The target is an acyl carrier protein from Pseudomonas, possibly a single domain of it: MRSRLYIAFQLQWILASFLEQSLHRIQPNVTLDELGADSFDVVELQAIVEETFSISIPRQIRTYTTFADLVELVCSLLPPR

The starting binder is an antibody Fv with heavy and light variable domains: VH: QVQLQQSGADLVRPGASVKLSCTASGFKSIISFMHWVKQRPEQGLEWIGRILLYIGEAKYAPKFQDKATLTADTSSNTAYLQLSSLTSEDTAVYYCGRSTRGSSWGQGTTLTVSS VL: DIVMTQSQKLMSTSVGDRVSITCKASQIIYNRLAWYQQKPGQSPKPLIYLASTRYTGVPDRFTGSGSGTDFTLTINNVQSDDLADYFCLQIYSVPQTFGAGTKLELK

Co-folded model of the target and the binder:
Amino acid sequence: MRSRLYIAFQLQWILASFLEQSLHRIQPNVTLDELGADSFDVVELQAIVEETFSISIPRQIRTYTTFADLVELVCSLLPPR
Amino acid sequence: QVQLQQSGADLVRPGASVKLSCTASGFKSIISFMHWVKQRPEQGLEWIGRILLYIGEAKYAPKFQDKATLTADTSSNTAYLQLSSLTSEDTAVYYCGRSTRGSSWGQGTTLTVSS
Amino acid sequence: DIVMTQSQKLMSTSVGDRVSITCKASQIIYNRLAWYQQKPGQSPKPLIYLASTRYTGVPDRFTGSGSGTDFTLTINNVQSDDLADYFCLQIYSVPQTFGAGTKLELK
């Protein structure tokens, strides 16, 4: 069961854990670089997300990618329920 | 600040299996990949595979698909490389490595397969 | 699998020289390339990631350049401490793959 809300919570937990941030900092409009990610971090994060959700992200996520962008991206790549 | 401590050198017979370990300290995130690399004295470096620690899922280079098994124990922050059906070709130094910022490698484990 | 080719296996140099070590990918990997240094009996040490960014503590005389398929590690003002093996690693796709390495030795 992979509702949008569940996906958003998983991504929030992944970001907070990987970037060592509090969960409350993961707001819709926050960018990855505002959470402390550099260019190397976003490459690693993309691989983590791809393996977590068993998806292939067709374009590189960026340091300016927002949390909301990432949620939308992952949701768009998962099969319909 | 992450330090990776690998298990000690091992001498094993052909046909046996061995399980090598790599423990992370000074950094505690389970949201990371642990990579394993093989190095033989006259050969280059070979990427064996990686495991995503918190879900225990691994990906392997095709060459190692039937030789290596990667596992993890998140409670002890330890990754394992199991090598099966050992032959002289498995004699090598094995490294674990973290691929996040500040990339770090363990000190290596020397495995000798000898009759 | 993406093949990484380091065409120079062995390079002889003198202290103070400038050397360039090349690495070529069999397909476009953009900037997903790292460089490592390894001295005898030691673990590999990271030098460069994302083709051109130095890891913390790596001296400025190490520079990485290139993108796509052709990459270069340049060592300016070579020191005796720089005598080592150097290899590239592509991190663009699984399986990740290493170049065969370039040994830098003193003339």
């Amino acid at each position: 069961m992979r509702s949008r809300l569940y996906i958003a919570f998983q991504l929030q937990w992944i970001l907070a854990s990987f970037l060592e941030q509090s969960l409350h900092r993961i707001q819709p409009n926050v960018t990855l670089d505002e959470l402390g990610a550099d260019s190397f971090d976003v490459v690693e994060l993309q691989a983590i997300v791809e393996e977590t959700f068993s998806i292939s992200i067709p374009r590189q996520i960026r340091t300016y990618t927002t949390f909301a962008d990432l949620v939308e991206l992952v949701c768009s790549l998962l099969p319909p329920r | 600040q992450v330090q990776l401590q690998q298990s000690g050198a091992d001498l094993v017979r052909p046909g046996a299996s061995v399980k090598l370990s790599c423990t992370a300290s000074g950094f505690k995130s389970i949201i990371s990949f642990m990579h394993w690399v093989k190095q033989r004295p006259e050969q280059g470096l070979e990427w064996i595979g990686r495991i995503l620690l918190y879900i225990g899922e691994a990906k392997y280079a095709p060459k190692f698909q039937d030789k290596a098994t990667l596992t993890a124990d998140t409670s002890s922050n330890t990754a394992y490389l199991q090598l099966s059906s050992l032959t002289s070709e498995d004699t090598a130094v094995y490294y674990c490595g973290r691929s996040t910022r500040g990339s770090s490698w363990g000190q290596g484990t020397t495995l000798t397969v000898s009759s | 699998d993406i093949v990484m080719t380091q065409s120079q296996k062995l390079m002889s140099t003198s202290v103070g020289d400038r050397v360039s070590i090349t690495c070529k990918a069999s397909q476009i990997i953009y900037n997903r390339l790292a460089w490592y240094q390894q001295k005898p009996g030691q673990s590999p040490k990271p030098l460069i990631y994302l083709a051109s960014t130095r890891y913390t503590g790596v001296p400025d005389r190490f520079t990485g350049s290139g993108s796509g398929t052709d990459f270069t590690l340049t060592i300016n003002n070579v020191q005796s401490d720089d005598l080592a093996d150097y290899f590239c690693l592509q991190i663009y796709s699984v399986p990740q793959t290493f170049g065969a390495g370039t040994k830098l030795e003193l003339k």

The site includes a hydrophobic patch (Trp13, Ile14, Phe18, Ile48), a helical stretch carrying Phe40 and Val43, and the acidic Asp38, Asp41, Glu44 and Glu51. Binder residues are always marked heavy or light, and unmarked residues are the target's. Numbering runs sequentially along each chain, without an antibody numbering scheme.

All structures and binding effects here are computed, not measured. Each step alters the template, the best design so far.

Problem: What follows from heavy p.Lys28Ser, p.Leu52Glu and p.Arg101Gly, one in each heavy loop, with light p.Tyr49Leu in the framework?

Solution: Predicted binding is greatly reduced, and the template stays. No reliable pose emerges. In the template, heavy Leu52 rests on Ile48, heavy Arg101 pairs with Asp41 and light Tyr49 lies against Phe40, while heavy Lys28 has no steady partner. Putting a carboxylate beside hydrophobic Ile48 is plausibly costly, but the changes cannot be separated.

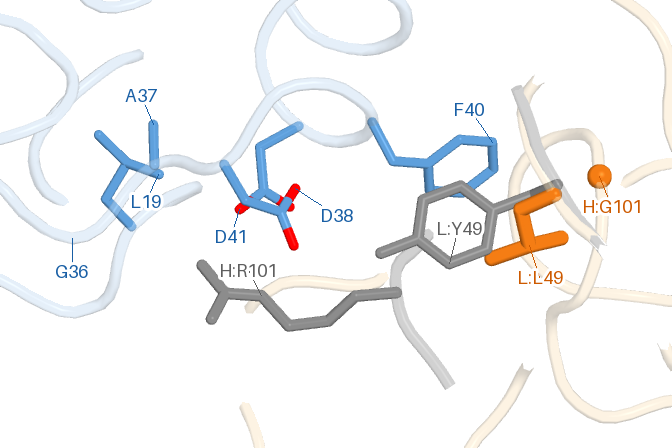
Heavy p.Arg101Gly and light p.Tyr49Leu are laid onto the earlier pose near Gly36, Phe40 and Asp41, with old side chains gray, new ones orange and target residues blue. Here and below, any dashes link polar atoms that lie close in one sampled model; the text counts only contacts that most of the models share.

Problem: How do heavy p.Leu52Ala in CDR-H2 and light p.Tyr55Ile in CDR-L2 fare?

Solution: The result is a large predicted loss, with no dependable pose, so both are dropped. Light Tyr55 only grazes Phe40 in the template. The likelier cause is heavy Ala52, probably too short to cover Ile48 as leucine does.

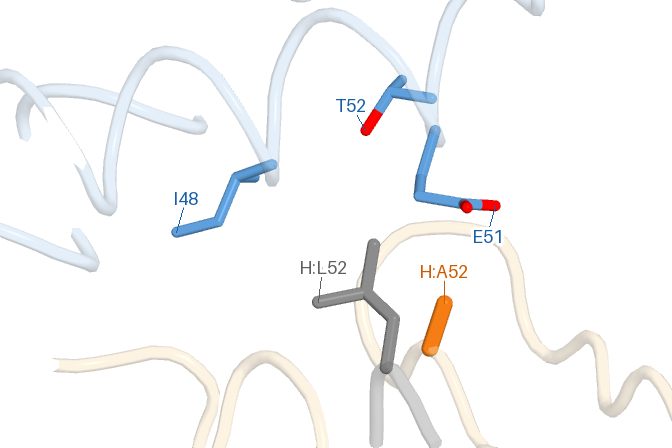
Heavy p.Leu52Ala is shown with Ile48, Glu51 and Thr52.

Problem: Consider heavy p.Lys28Arg and p.Tyr54Arg with light p.Tyr49Phe and p.Leu50Val. What happens?

Solution: The modelled interface deteriorates, and the template is kept. In CDR-H2, heavy Arg54 still leans on Trp13 but lacks tyrosine's hydrogen bond to Thr52. The shorter light Val50 in CDR-L2 only brushes Ser39 and Val43, where leucine packs. These losses seem to outweigh added contacts, such as light Phe49 reaching Val43 and heavy Arg28 grazing Glu20.

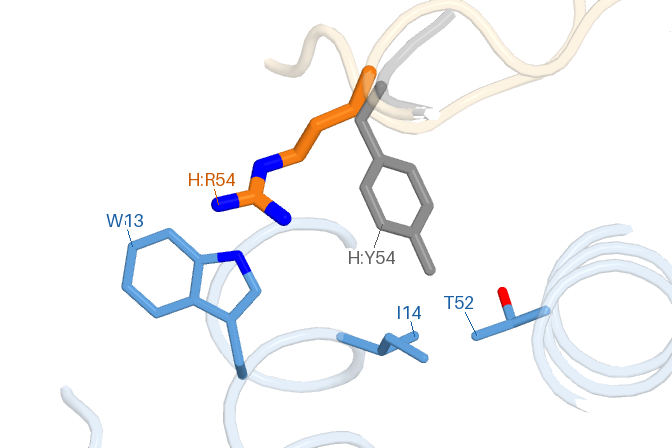
Heavy p.Tyr54Arg is shown with Trp13, Ile14 and Thr52.

Problem: What comes of heavy p.Phe27Tyr, p.Ile55Gly, p.Glu57Gln and p.Arg101Gly?

Solution: Predicted binding is essentially unchanged, and none is adopted. Heavy position 27 lets go of Glu20, and heavy Gly101 gives up both the Asp41 salt bridge and a hydrogen bond to the Gly36 backbone. Heavy Gly55 loses only faint contacts. Meanwhile heavy Gln57 settles against Glu51, and Glu44 trades its hydrogen bond with heavy Ser99 for others from heavy Ser32, Phe33 and Thr100, the latter two through their backbones. These gains may offset the missing arginine.

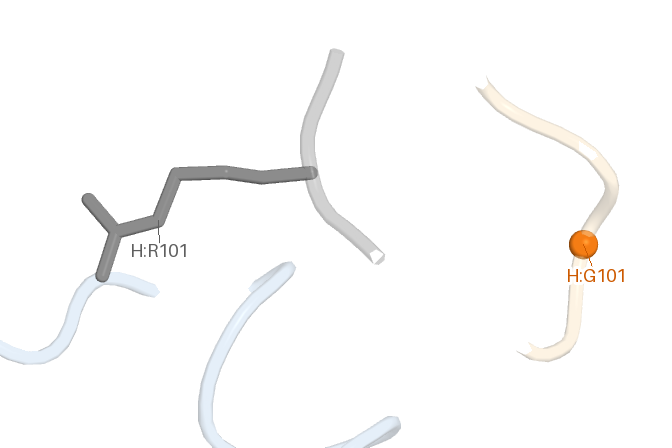
Heavy p.Arg101Gly is shown with the old binder laid onto the new pose and no target residue near enough to draw.

Problem: What do the aromatic swaps heavy p.Tyr54Phe and light p.Tyr49Trp do?

Solution: This variant is predicted to bind more weakly and is set aside. Heavy Phe54 keeps Trp13 but has no hydroxyl to offer Thr52. Light Trp49 spans Phe40 and Val43, while its neighbour light Leu50 loses its packing on Ser39. Either the missing hydroxyl or the bulkier ring could be responsible.

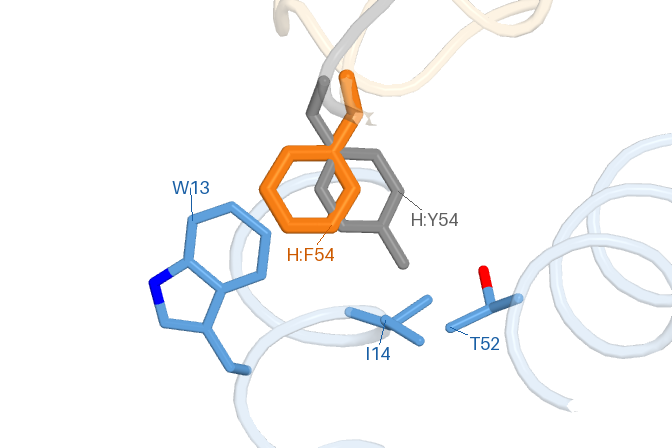
Heavy p.Tyr54Phe is shown with Trp13, Ile14 and Thr52.

Problem: What about heavy p.Ile31Val in CDR-H1 with heavy p.Glu57Leu in CDR-H2?

Solution: Predicted binding is greatly improved, and this becomes the template. Heavy Val31 keeps Trp13, Ser17 and Ile48 while releasing Phe18. Heavy Leu57 skims Glu51, much as glutamate does. The contacts alone do not explain the gain. Valine may fit the hydrophobic patch more comfortably, and removing a negative charge beside Glu51 may relieve repulsion.

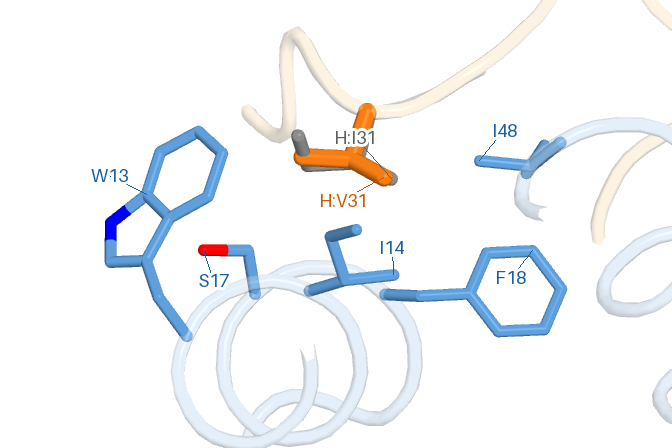
Heavy p.Ile31Val is shown with Trp13, Ile14, Ser17, Phe18 and Ile48.

Problem: How does the design respond to heavy p.Val31Leu and p.Ile55Asn?

Solution: The modelled interface deteriorates sharply, so the template stands. Heavy Leu31 extends to Ile14 and Phe18, but heavy Thr100 loses Phe18, and polar heavy Asn55 scarcely meets Thr52, which isoleucine packs against. Leucine may crowd the patch. Touching more residues does not guarantee a better fit.

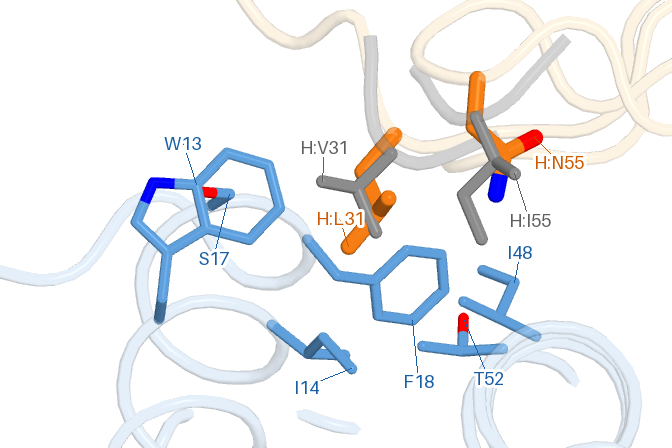
Heavy p.Val31Leu and p.Ile55Asn are shown with Trp13, Ile14, Ser17, Phe18, Ile48 and Thr52.

Problem: Take heavy p.Ser29Gly and p.Phe33Asp in CDR-H1, with light p.Tyr49Asp and p.Ile91Leu. What results?

Solution: The set is predicted to impair binding severely and is discarded. Its pose is too uncertain to read. In the template, heavy Phe33 lies across Glu44, Ala47, Ile48 and Glu51, light Tyr49 covers Phe40, and heavy Ser29 hydrogen-bonds to the Ser17 backbone. Light Ile91 has no steady contact. Replacing two rings with carboxylates probably sacrifices packing and repels this acidic surface.

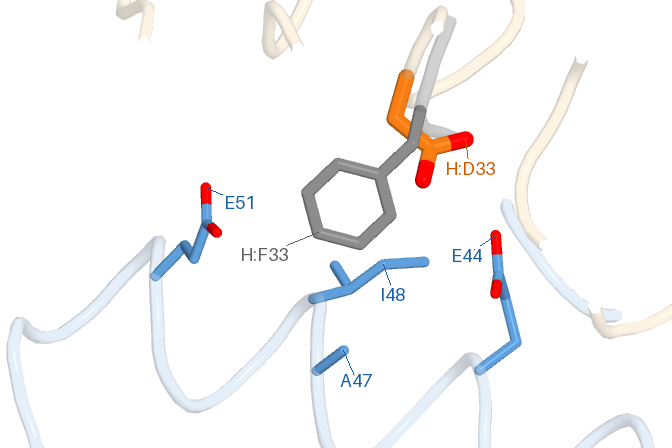
Heavy p.Phe33Asp is laid onto the earlier pose beside Glu44, Ala47, Ile48 and Glu51.

Problem: What is the effect of heavy p.Leu52Thr with light p.Arg32Met, p.Leu50Tyr and p.Tyr55Gln?

Solution: Predicted binding is much reduced, and the template remains. Heavy Thr52 trades packing on Ile48 for a hydrogen bond to Glu51. In CDR-L1, light Met32 keeps Val43 but loses the hydrogen bond to Gln60. Light Tyr50 loses Val43, and light Gln55 leaves Phe40. Every replacement of heavy Leu52 so far accompanies a large predicted loss, suggesting that Ile48 needs hydrophobic cover.

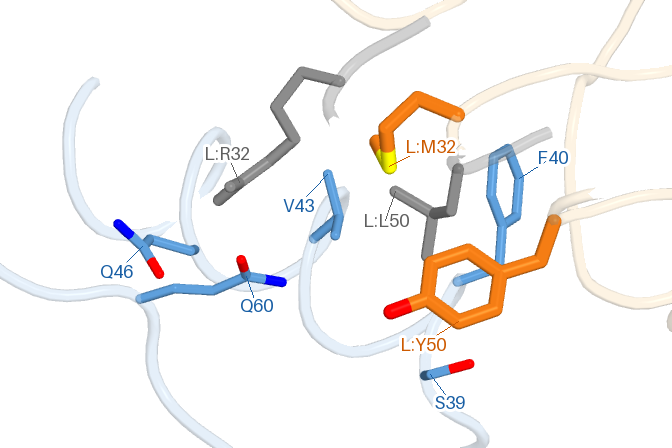
Light p.Leu50Tyr and p.Arg32Met are shown with Ser39, Phe40, Val43, Gln46 and Gln60.

Problem: Where do heavy p.Lys59Tyr in CDR-H2 and heavy p.Arg101Leu in CDR-H3 lead?

Solution: They bring a predicted loss and are not kept. The salt bridges to Glu51 and Asp41 made by these two positions disappear. Heavy Tyr59 finds no steady partner, while heavy Leu101 packs against Phe40 and Val43. That hydrophobic contact apparently cannot repay the removal of two positive charges facing an acidic site.

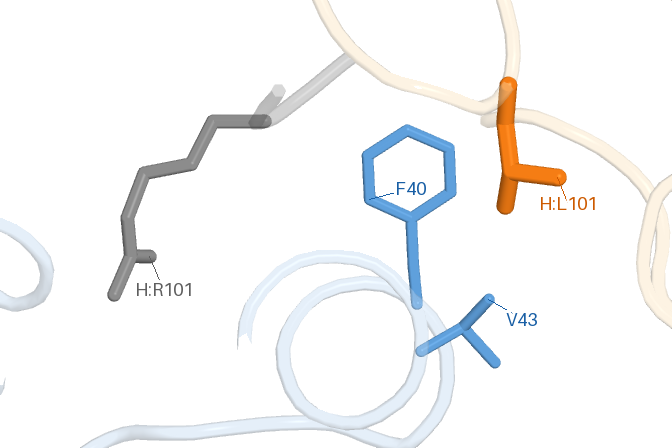
Heavy p.Arg101Leu is shown near Phe40 and Val43, with the old binder laid onto the new pose.

Problem: How do heavy p.Ser29Asn, p.Ser99Asn and p.Thr100Ile behave alongside light p.Tyr49Leu?

Solution: Predicted binding is about the same, and the template carries on. Heavy Asn29 preserves the hydrogen bond to the Ser17 backbone, and light Leu49 still covers Phe40. In CDR-H3, heavy Asn99 and Ile100 only graze Glu44, giving up a hydrogen bond to it and packing on both it and Phe18. Those contacts therefore look dispensable here.

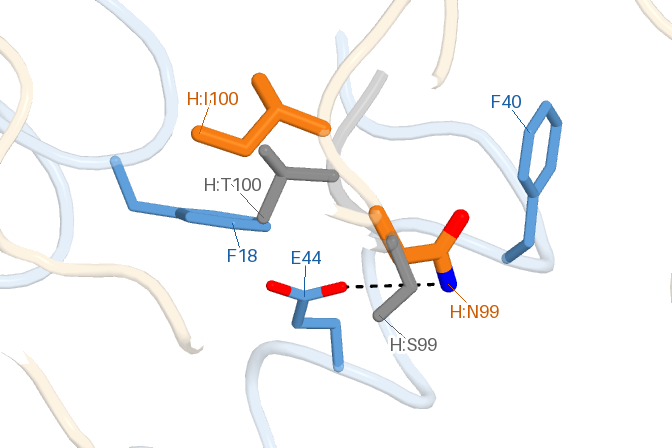
Heavy p.Thr100Ile and p.Ser99Asn are shown with Phe18, Phe40 and Glu44.

Problem: What follows from heavy p.Ser29Phe and p.Ser99Ala with light p.Tyr49Trp and p.Ile91Thr?

Solution: The variant is predicted to bind far more weakly and is dropped. Heavy Phe29 loses the Ser17 hydrogen bond, and heavy Ala99 the one to Glu44. Light Trp49 stays on Phe40, and light Thr91 remains out of contact. Since the previous step tolerates losing the Glu44 bond, suspicion falls more on heavy Phe29 or the bulky tryptophan.

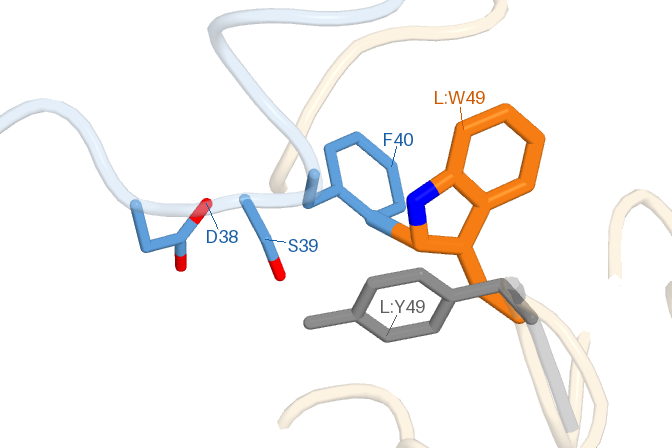
Light p.Tyr49Trp is shown with Asp38, Ser39 and Phe40.

Problem: What happens with heavy p.Gly56Ser and light p.Arg32Lys, plus light p.Val94Leu and p.Gln96Phe in CDR-L3?

Solution: The modelled interface improves, and all four enter the template. Light Lys32 retains the hydrogen bond to Gln60, though it no longer packs on Val43 in this model, and heavy Leu57 now rests against Glu51. The other three changed positions make no steady target contact before or after. They may help shape the loops, but the contacts leave the gain largely unexplained.

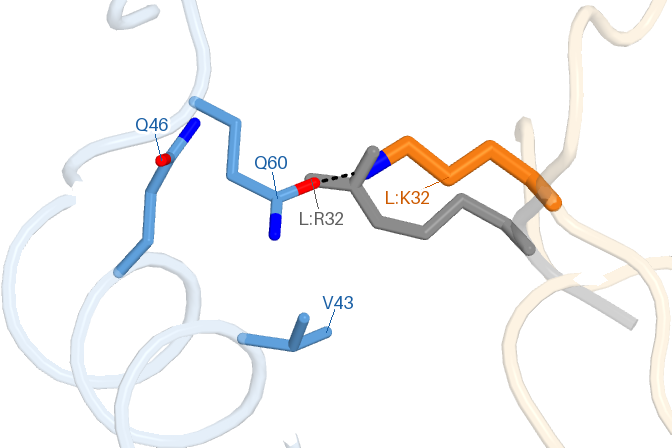
Light p.Arg32Lys is shown with Val43, Gln46 and Gln60.

Problem: What do heavy p.Lys28Thr and p.Ser32Tyr in CDR-H1 do together with heavy p.Ser99Ile and p.Thr100Ser in CDR-H3?

Solution: They yield a predicted gain and are carried forward. The new side chains do little directly: heavy Thr28 has no partner, heavy Tyr32 brushes Glu44 and Ile48, and heavy Ile99 and Ser100 skim Phe40 and Glu44. However, heavy Arg98 now forms a salt bridge with Glu44, which loses its hydrogen bond from heavy position 99. Heavy Arg101 regains the Gly36 backbone, and light Leu50 shifts from Val43 to Phe40. The benefit may come from better placement of the existing arginines.

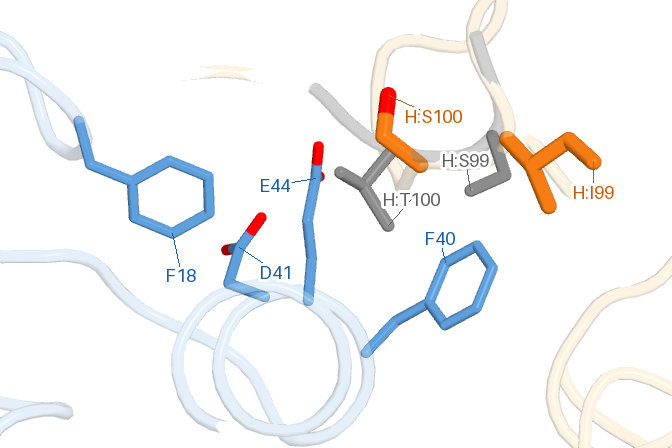
Heavy p.Thr100Ser and p.Ser99Ile are shown with Phe18, Phe40, Asp41 and Glu44.

Problem: How do heavy p.Tyr54Met and p.Arg101Tyr fare?

Solution: Predicted binding is strongly reduced, so the template holds. Heavy Met54 packs on Trp13, Ile14 and Thr52 but loses the Thr52 hydrogen bond. Heavy Tyr101 touches Asp38 and Phe40, forfeiting the Gly36 hydrogen bond and salt bridges to both Asp38 and Asp41. Arginine does more in this template than at the start, which may make it harder to spare.

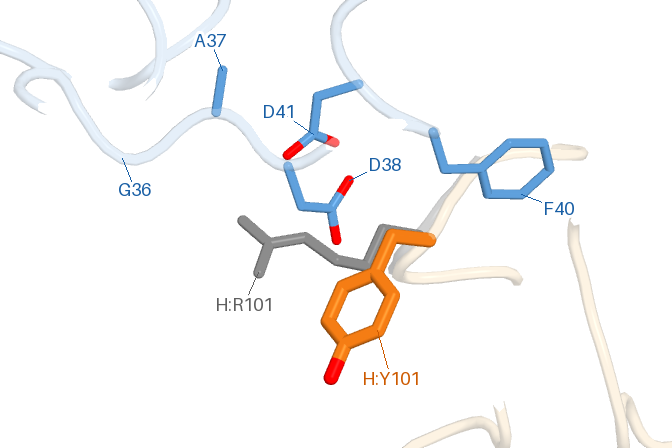
Heavy p.Arg101Tyr is shown with Gly36, Ala37, Asp38, Phe40 and Asp41.

Problem: What comes of heavy p.Ile30Pro and p.Ile99Leu with light p.Tyr30Ser and p.Lys32Tyr?

Solution: These changes are predicted to impair binding and are not adopted. Light Tyr32 reproduces the contacts that lysine makes with Val43 and Gln60 in this template, and position 30 has no steady partner in either chain. Yet heavy Ser29 loses its Ser17 hydrogen bond, and heavy Arg98 its Glu44 salt bridge. Each sits next to a changed residue, so heavy Pro30 and Leu99 may disturb their loops.

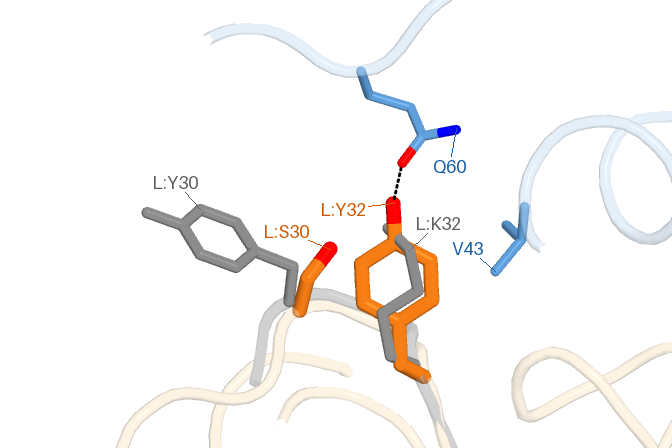
Light p.Lys32Tyr and p.Tyr30Ser are shown with Val43 and Gln60.

The best design overall carries heavy p.Lys28Thr, p.Ile31Val, p.Ser32Tyr, p.Gly56Ser, p.Glu57Leu, p.Ser99Ile and p.Thr100Ser, with light p.Arg32Lys, p.Val94Leu and p.Gln96Phe. It is predicted to bind far more tightly than the start, in a confidently modelled pose.

Its sequence is: VH: QVQLQQSGADLVRPGASVKLSCTASGFTSIVYFMHWVKQRPEQGLEWIGRILLYISLAKYAPKFQDKATLTADTSSNTAYLQLSSLTSEDTAVYYCGRISRGSSWGQGTTLTVSS VL: DIVMTQSQKLMSTSVGDRVSITCKASQIIYNKLAWYQQKPGQSPKPLIYLASTRYTGVPDRFTGSGSGTDFTLTINNVQSDDLADYFCLQIYSLPFTFGAGTKLELK

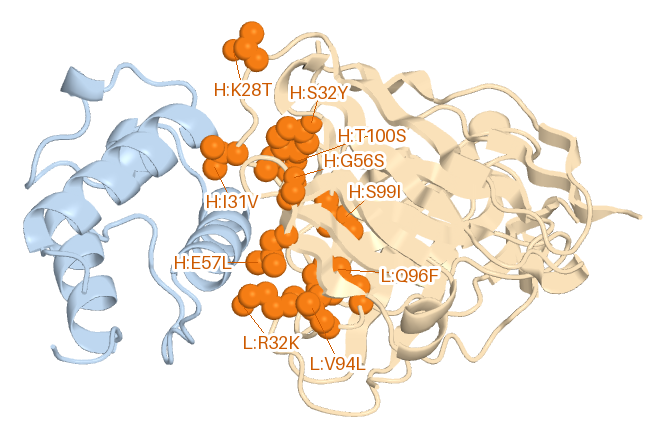
The whole final complex shows the target in pale blue, the binder in pale orange and side chains that differ from the start as orange spheres.

Because the changes come in groups, preferences at single positions remain inferences. The predictions favor well-fitted hydrophobic cover on the patch around Trp13 and Ile48: compact valine at heavy 31, phenylalanine at heavy 33 and leucine at heavy 52. Heavy 54 suits tyrosine, whose ring meets Trp13 while its hydroxyl can reach Thr52. Phe40 takes hydrophobic partners at light 49, 50 and 91.

Around this packing, the predictions favor positive charge, with heavy Arg50 and Lys59 at Glu51, heavy Arg98 at Glu44, and heavy Arg101 at Asp38 and Asp41. A small polar residue at heavy 29 serves the Ser17 backbone, and a hydrogen-bonding side chain at light 32 serves Gln60. The models disfavor acidic residues facing this site, extra bulk at heavy 29, heavy 31 or light 49, and giving up salt bridges or the Thr52 hydrogen bond merely for more packing.